Antibody Fv variants against ribosomal protein L24

The target is 50S ribosomal protein L24 from Flavobacteriales.

Target sequence: MSTIIIGNIHENIKCESFKDPETGRIRVRPLKGQGLPTNLLIECSSKERMAHLEGTKFITENVKVCKKTDGRVYLRAKDQKITKIM

Starting Fv, numbered sequentially along each chain: VH: QVQLVESGGGVVRPGRSLRLSCAASGFLLDAYNMNWVRQAPGKGLEWVAYISDGGSNKYYRDSVKGRFTISRDDSKNTLYLQMNSLRTEDTAVYYCARKHYGALGNILVVSKLDVWGLGTTVTVSS VL: DIVMTQSPLSLSVTPGEPASISCRSSQSLVNSFGVNELDWYLQKPGHSPQLLIYLASERASGVPDRFSGSGSGTEYTLKISRVEAEDVGVYYCMQSLQWPLTFGQGTKLEIK

Here is the predicted structure of the unmutated complex.
């Protein structure tokens, strides 16, 4: 069972867009099996995630584990960048 | 609005079967580890079963092993508990519960049961 | 199995007064990263359980600051600084360190 440490960087994380049933918005989450909980959302370019169909897969150079002031943990894509996988 | 709603409870005789369902709304079940917890009338909480996200790992309390099967259908956003060979001691309210991470300092631990269903009642009597 | 033992099993408190509930585990609940894997739940009359405290000391969202958790290793305490009528119910500790997950017997809190 992997431990997740706030501030750590995870390389080459594959992710996917999905429609968040709570908010109805398109969000991005890591794919399973990469040592990250898939309920951690990836902060990334809204232009890029909105430019493609829901369910599109992407890769990040890396993500950093971050914590908001309200305590919510999320992943920040380097340079806000996600790149579609062909 | 995050919610869990159980169904499928009822009154049955010992040796019979029931299948409980737990419908999730407001979140995608496929991202979460899920549990069943029961409570006999007038008694405390008792953990029953666990299933990992994706369904590859399952754990059961000893008293239900071989009789109960936890499963999930993530395309229907629904968790199940198949209960076979029911006994009077299985009489309880059955809750489904979502397991989620908590943070302490800079460490994340998947420990807490942060969302609980409304419960469905199973009565096993002769 | 890790046995969780609560005390007292019942208490009756005058509104505005403090309350304290103990939870003892048969073995340490400290994981390999030094974190206590102990939660507290409240079941109000006629309701499903709800999370109050996780990882021994962290309040869940929406839980008033009059609730606090403390302890480590094998001994844990839930405190309510000023009991209110809405705090009535049964309090459970639960360990999440290992399978099977196990709860304490419950502590019923009533208003005098």
């Amino acid at each position: 069972m992997s431990t997740i440490i706030i501030g750590n960087i995870h390389e080459n994380i594959k992710c996917e867009s999905f429609k968040d049933p709570e908010t109805g918005r398109i969000r991005v989450r890591p794919l399973k099996g990469q040592g990250l909980p898939t309920n951690l959302l990836i902060e990334c370019s809204s232009k890029e995630r909105m430019a493609h169909l829901e369910g599109t897969k992407f890769i990040t150079e890396n993500v950093k584990v971050c914590k908001k002031t309200d305590g919510r943990v999320y992943l920040r894509a380097k340079d806000q960048k996600i790149t579609k996988i062909m | 609005q995050v919610q869990l709603v159980e169904s499928g409870g009822g009154v049955v005789r010992p040796g019979r079967s029931l299948r409980l369902s737990c419908a999730a709304s407001g979140f995608l079940l496929d991202a979460y580890n899920m549990n069943w917890v029961r409570q006999a009338p007038g008694k405390g909480l008792e953990w029953v079963a666990y299933i990992s996200d994706g369904g590859s790992n399952k754990y059961y309390r000893d008293s239900v092993k071989g009789r109960f099967t936890i499963s999930r259908d993530d395309s229907k956003n629904t968790l199940y508990l198949q209960m076979n060979s029911l006994r009077t001691e299985d009489t309880a309210v059955y809750y489904c519960a979502r397991k989620h991470y908590g943070a302490l300092g800079n460490i994340l631990v998947v420990s807490k049961l942060d969302v609980w269903g409304l419960g469905t009642t199973v009565t096993v009597s002769s | 199995d890790i046995v969780m033992t609560q005390s007292p099993l019942s208490l009756s408190v005058t509104p505005g007064e403090p309350a304290s509930i103990s939870c003892r585990s048969s073995q340490s609940l400290v994981n390999s990263f030094g974190v206590n894997e102990l939660d507290w739940y409240l079941q109000k009359p006629g309701h499903s359980p709800q999370l109050l405290i996780y990882l021994a000391s962290e309040r869940a969202s929406g839980v008033p600051d009059r609730f606090s958790g403390s302890g480590s290793g094998t001994e844990y305490t839930l405190k309510i600084s000023r009991v209110e009528a809405e705090d009535v119910g049964v309090y459970y500790c639960m360990q999440s360190l290992q399978w099977p997950l196990t709860f304490g017997q419950g502590t019923k809190l009533e208003i005098k």

All structures and binding outcomes here come from computation, and none has been measured.

The first mutant carries heavy-chain L108Y and is predicted to bind more weakly than the starting design. The leucine, in CDR-H3, makes a backbone-to-backbone hydrogen bond with target I4 and rests against target I4, I6 and V73, an aliphatic patch well matched to its side chain. The tyrosine version has no reliable modelled pose, so its contacts cannot explain the loss. The starting sequence remains the working design.

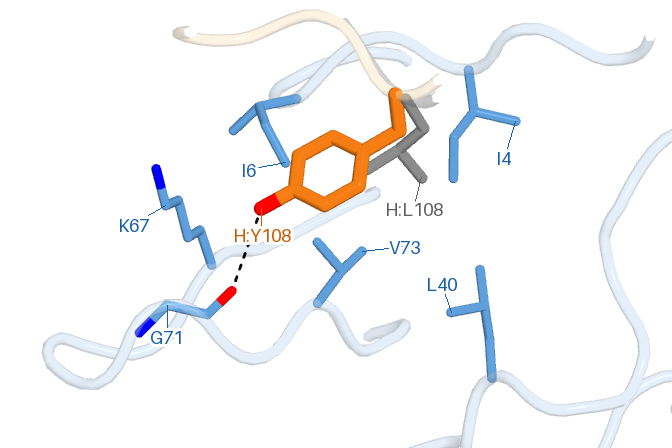
Heavy-chain L108Y, with the old side chain in gray, the new one in orange and target residues, including I4, I6, L40 and V73, in blue. Here and below, any dashes link polar atoms that lie close in one sampled model; the text follows the consensus of the predictions, so the two can differ.

With heavy-chain G26W, in CDR-H1, predicted affinity increases. The glycine only grazes target P21 and E22, whereas the tryptophan lies against both, and its broad ring probably buries surface that glycine leaves open. Elsewhere, heavy-chain D53 gains a salt bridge to target K32. G26W enters the working design.

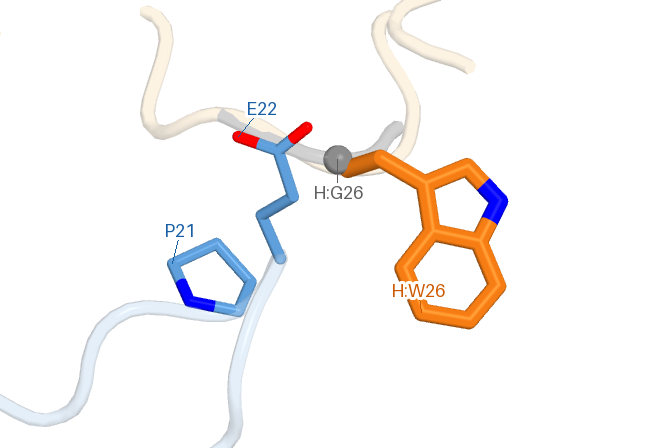
Heavy-chain G26W beside target P21 and E22.

Heavy-chain D30E, in the same loop, is predicted to bind far worse. The aspartate forms a salt bridge with target R29 and a backbone hydrogen bond to target K32. Glutamate keeps the charge but adds a methylene, and the mutant cannot be placed on the target with confidence. This suggests that reach matters here, and D30 stays.

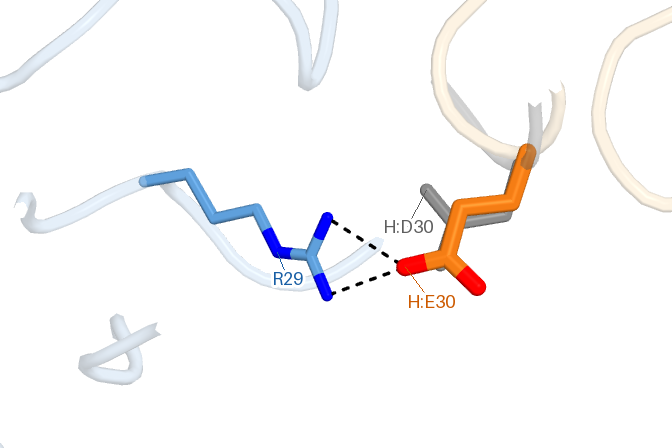
Heavy-chain D30E with target R29.

Next door, heavy-chain A31S leaves predicted binding essentially unchanged. Like alanine, serine sits against target N39 and hydrogen-bonds to it through the backbone, and it adds hydrogen bonds to target R29 and T38. Heavy-chain L108 picks up contact with target I6, but the salt bridge from heavy-chain D53 to target K32 disappears. Gains and losses may cancel, and the swap is not kept.

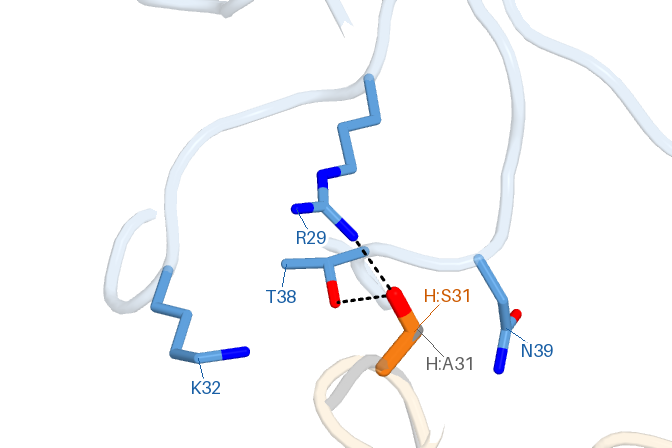
Heavy-chain A31S among target R29, K32, T38 and N39.

Heavy-chain A31Y is computed to be unfavorable. The tyrosine retains alanine's contacts with target N39, extends over target R29 and T38, and hydrogen-bonds to target E16 and R29. Its neighbors rearrange: heavy-chain D30 trades its backbone hydrogen bond to target K32 for a salt bridge, while heavy-chain D53 loses its bridge to that lysine and bonds to target T38. The ring may disturb this polar network more than its new contacts repay. The working design keeps alanine.

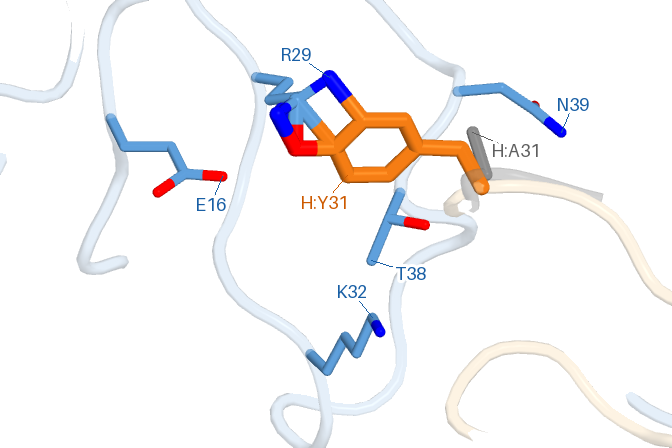
Heavy-chain A31Y with target E16, R29, K32, T38 and N39.

In CDR-H3, heavy-chain I107V is predicted to bind about as well as the working design. Both side chains only brush target T3, I4 and I5, so removing a methyl group presumably costs little. Isoleucine is retained.

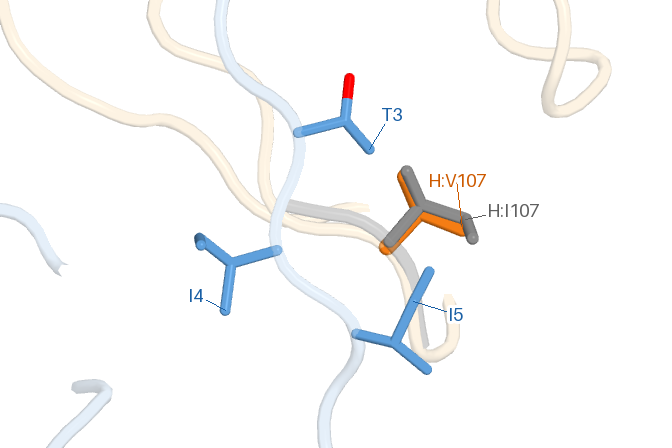
Heavy-chain I107V alongside target T3, I4 and I5.

Predicted affinity for heavy-chain D53R, in CDR-H2, decreases sharply. The aspartate pairs with target K32, and the swap puts a longer, positive side chain near that lysine. Repulsion and the lost salt bridge are plausible causes, though the mutant gives no dependable pose to confirm them. D53 stays.

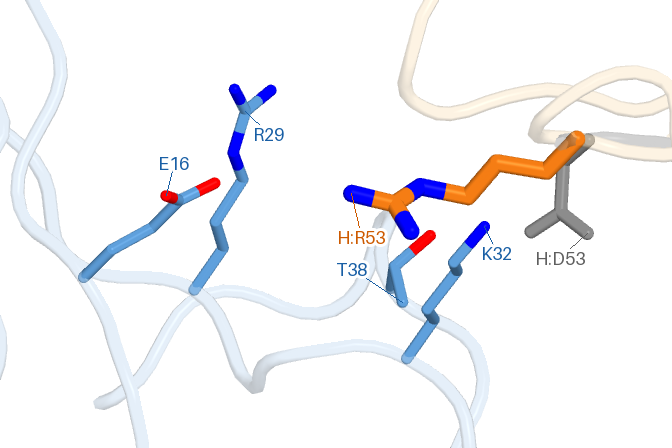
Heavy-chain D53R near target E16, R29, K32 and T38.

The heavy-chain L108H mutant is predicted to bind much more weakly. In the working design, the leucine holds its backbone bond to target I4 and nestles among target I4, L40 and V73. The histidine's placement is uncertain, but its small, polar ring is probably a poor partner for these hydrocarbon side chains. The swap is dropped.

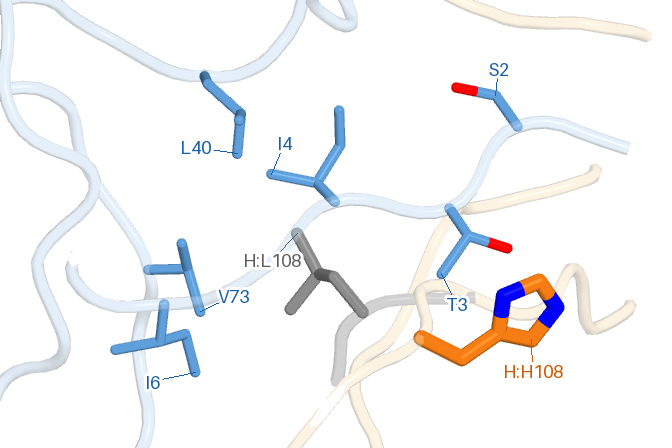
Heavy-chain L108H, laid onto the working design's pose, with target residues including I4, I6, L40 and V73.

Heavy-chain Y101D, also in CDR-H3, is computed to be strongly unfavorable. The tyrosine leans on target N39 in the working design, and no trustworthy pose emerges with aspartate. Replacing a large ring with a short, charged group likely sacrifices packing, so Y101 remains.

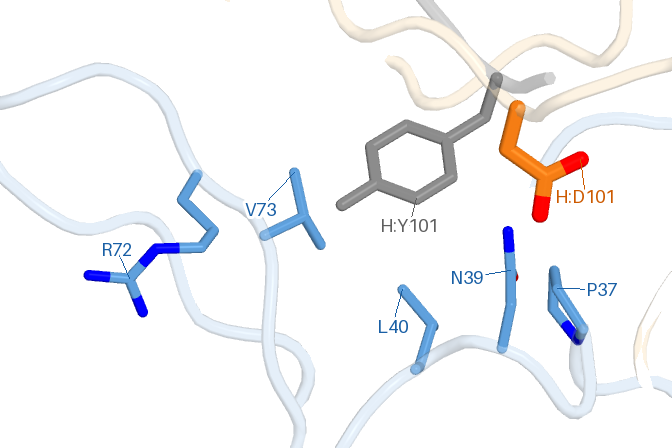
Heavy-chain Y101D with target P37, N39, L40, R72 and V73.

With heavy-chain G54D, in CDR-H2, predicted binding is improved. Glycine and aspartate both make only glancing contact with target K32, so direct contacts do not explain the gain, although another negative charge near the lysine could help. Farther off, heavy-chain L108 gains contact with target I6, and heavy-chain V110 with target M1. The working design now carries G26W and G54D.

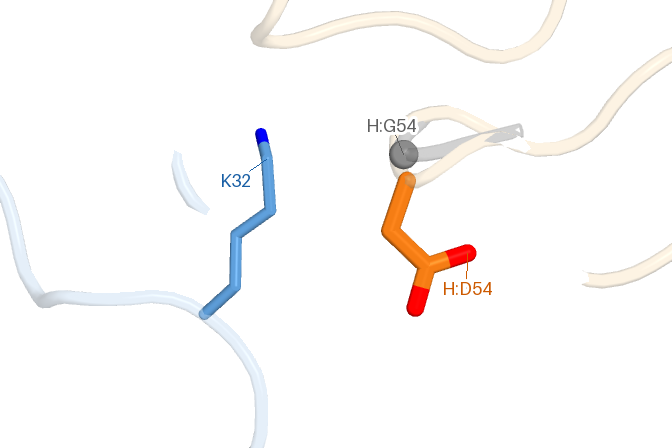
Heavy-chain G54D near target K32.

Light-chain F33Y, in CDR-L1, makes no appreciable difference to predicted affinity. Either ring rests on target T3, and the added hydroxyl finds no evident partner. Phenylalanine stays.

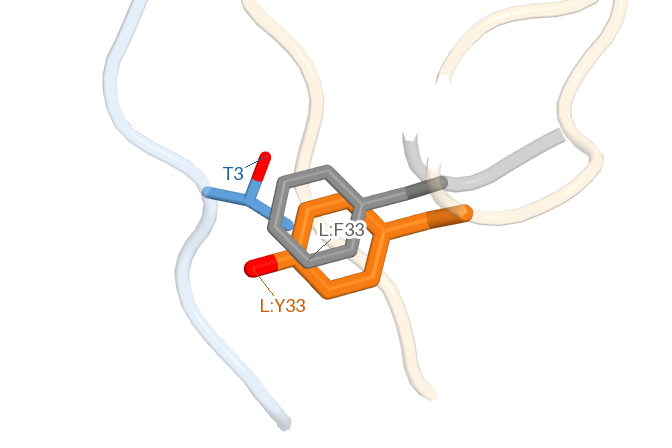
Light-chain F33Y beside target T3.

For heavy-chain N106V, in CDR-H3, predicted binding is about the same. Valine gives up the asparagine's packing against target I6 but preserves the backbone-to-backbone hydrogen bond with it. The main chain therefore seems to matter more than the side chain here. The swap is not carried forward.

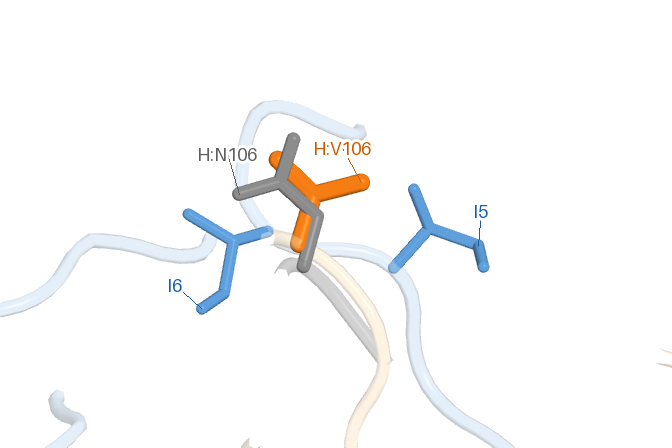
Heavy-chain N106V with target I5 and I6.

Heavy-chain V110E, farther along CDR-H3, is predicted to bind more tightly. The valine touches target M1, whereas the glutamate has no lasting contact with the target. Heavy-chain D53 gains a backbone hydrogen bond to target K32, but the local contacts do not account for the result, and the effect may be indirect. V110E joins the working design.

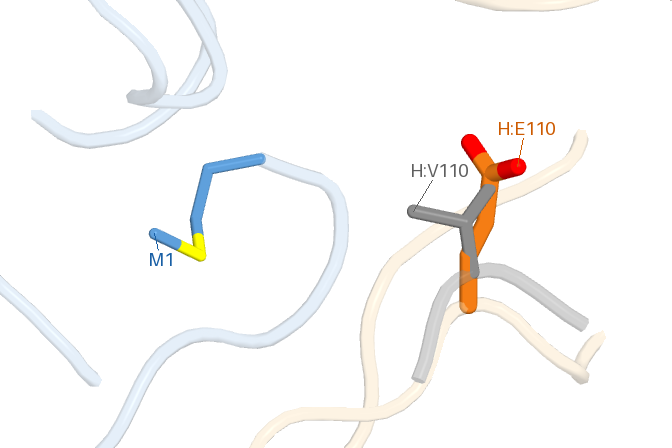
Heavy-chain V110E near target M1.

Heavy-chain L108Y, now made alongside G26W, G54D and V110E, is predicted to bind better. The tyrosine keeps the leucine's backbone bond to target I4 and its packing against target I4, L40 and V73, and also reaches target I6. Heavy-chain G105 gains a backbone hydrogen bond to target K67, and heavy-chain D53 exchanges its backbone bond to target K32 for a salt bridge. Since the same swap lowers predicted affinity in the starting design, the intervening swaps may let the loop seat a larger ring, though no mutant shows which is responsible. L108Y is kept.

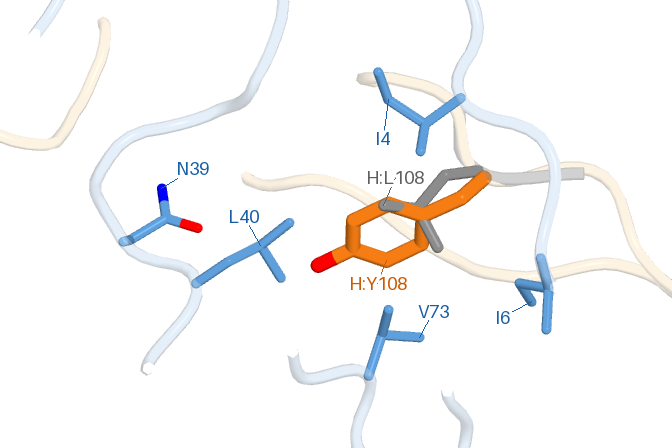
Heavy-chain L108Y among target I4, I6, N39, L40 and V73.

With heavy-chain A31E, predicted binding is greatly reduced. The glutamate keeps alanine's contacts with target N39, presses against target R29 and T38, and forms a salt bridge with that arginine, while heavy-chain G105 loses its bond to target K67. These contacts hardly explain so large a drop. A long acid may crowd the site or compete with heavy-chain D30 for the arginine. Alanine stays.

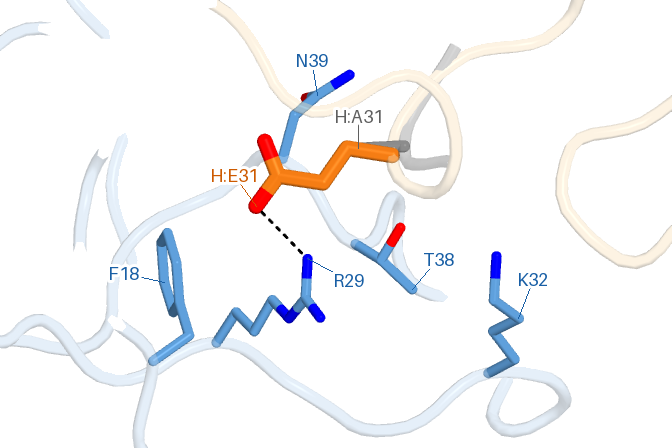
Heavy-chain A31E with target F18, R29, K32, T38 and N39.

The best design overall carries heavy-chain G26W, G54D, L108Y and V110E. It is predicted to bind far better than the starting design, and its interface is modelled with confidence.

Final Fv: VH: QVQLVESGGGVVRPGRSLRLSCAASWFLLDAYNMNWVRQAPGKGLEWVAYISDDGSNKYYRDSVKGRFTISRDDSKNTLYLQMNSLRTEDTAVYYCARKHYGALGNIYVESKLDVWGLGTTVTVSS VL: DIVMTQSPLSLSVTPGEPASISCRSSQSLVNSFGVNELDWYLQKPGHSPQLLIYLASERASGVPDRFSGSGSGTEYTLKISRVEAEDVGVYYCMQSLQWPLTFGQGTKLEIK

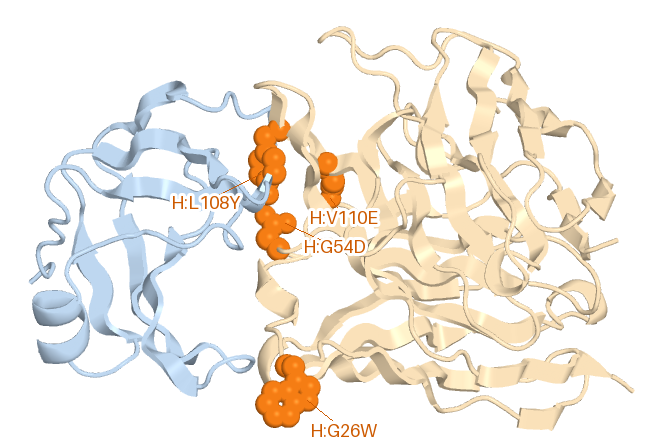
The final complex, with the target in pale blue, the binder in pale orange and side chains that differ from the start as orange spheres.

The predictions favor a binder that covers this target's hydrophobic patches and meets its basic residues with short acids. In CDR-H3, heavy-chain positions 106 and 108 pair their backbones with target I6 and I4. Position 108 also wants a largely hydrophobic side chain over target I4, I6, L40 and V73: leucine serves, and tyrosine is favored in the background holding the other three swaps. Aromatic rings are preferred at heavy-chain 101 and at heavy-chain 26, beside target P21 and E22. Heavy-chain D30 and D53 supply the salt bridges to target R29 and K32, and acids at heavy-chain 54 and 110 help without firm contacts. Heavy-chain L28 and Y32 add packing but are untested, while heavy-chain 106 and 107 and light-chain 33 tolerate the swaps tried.

The predictions argue against lengthening heavy-chain D30, reversing the charge of heavy-chain D53, or placing aspartate at heavy-chain 101 or histidine at heavy-chain 108. Heavy-chain 31 is best kept small, as alanine or serine, since the larger residues tried there add contacts yet lower predicted affinity.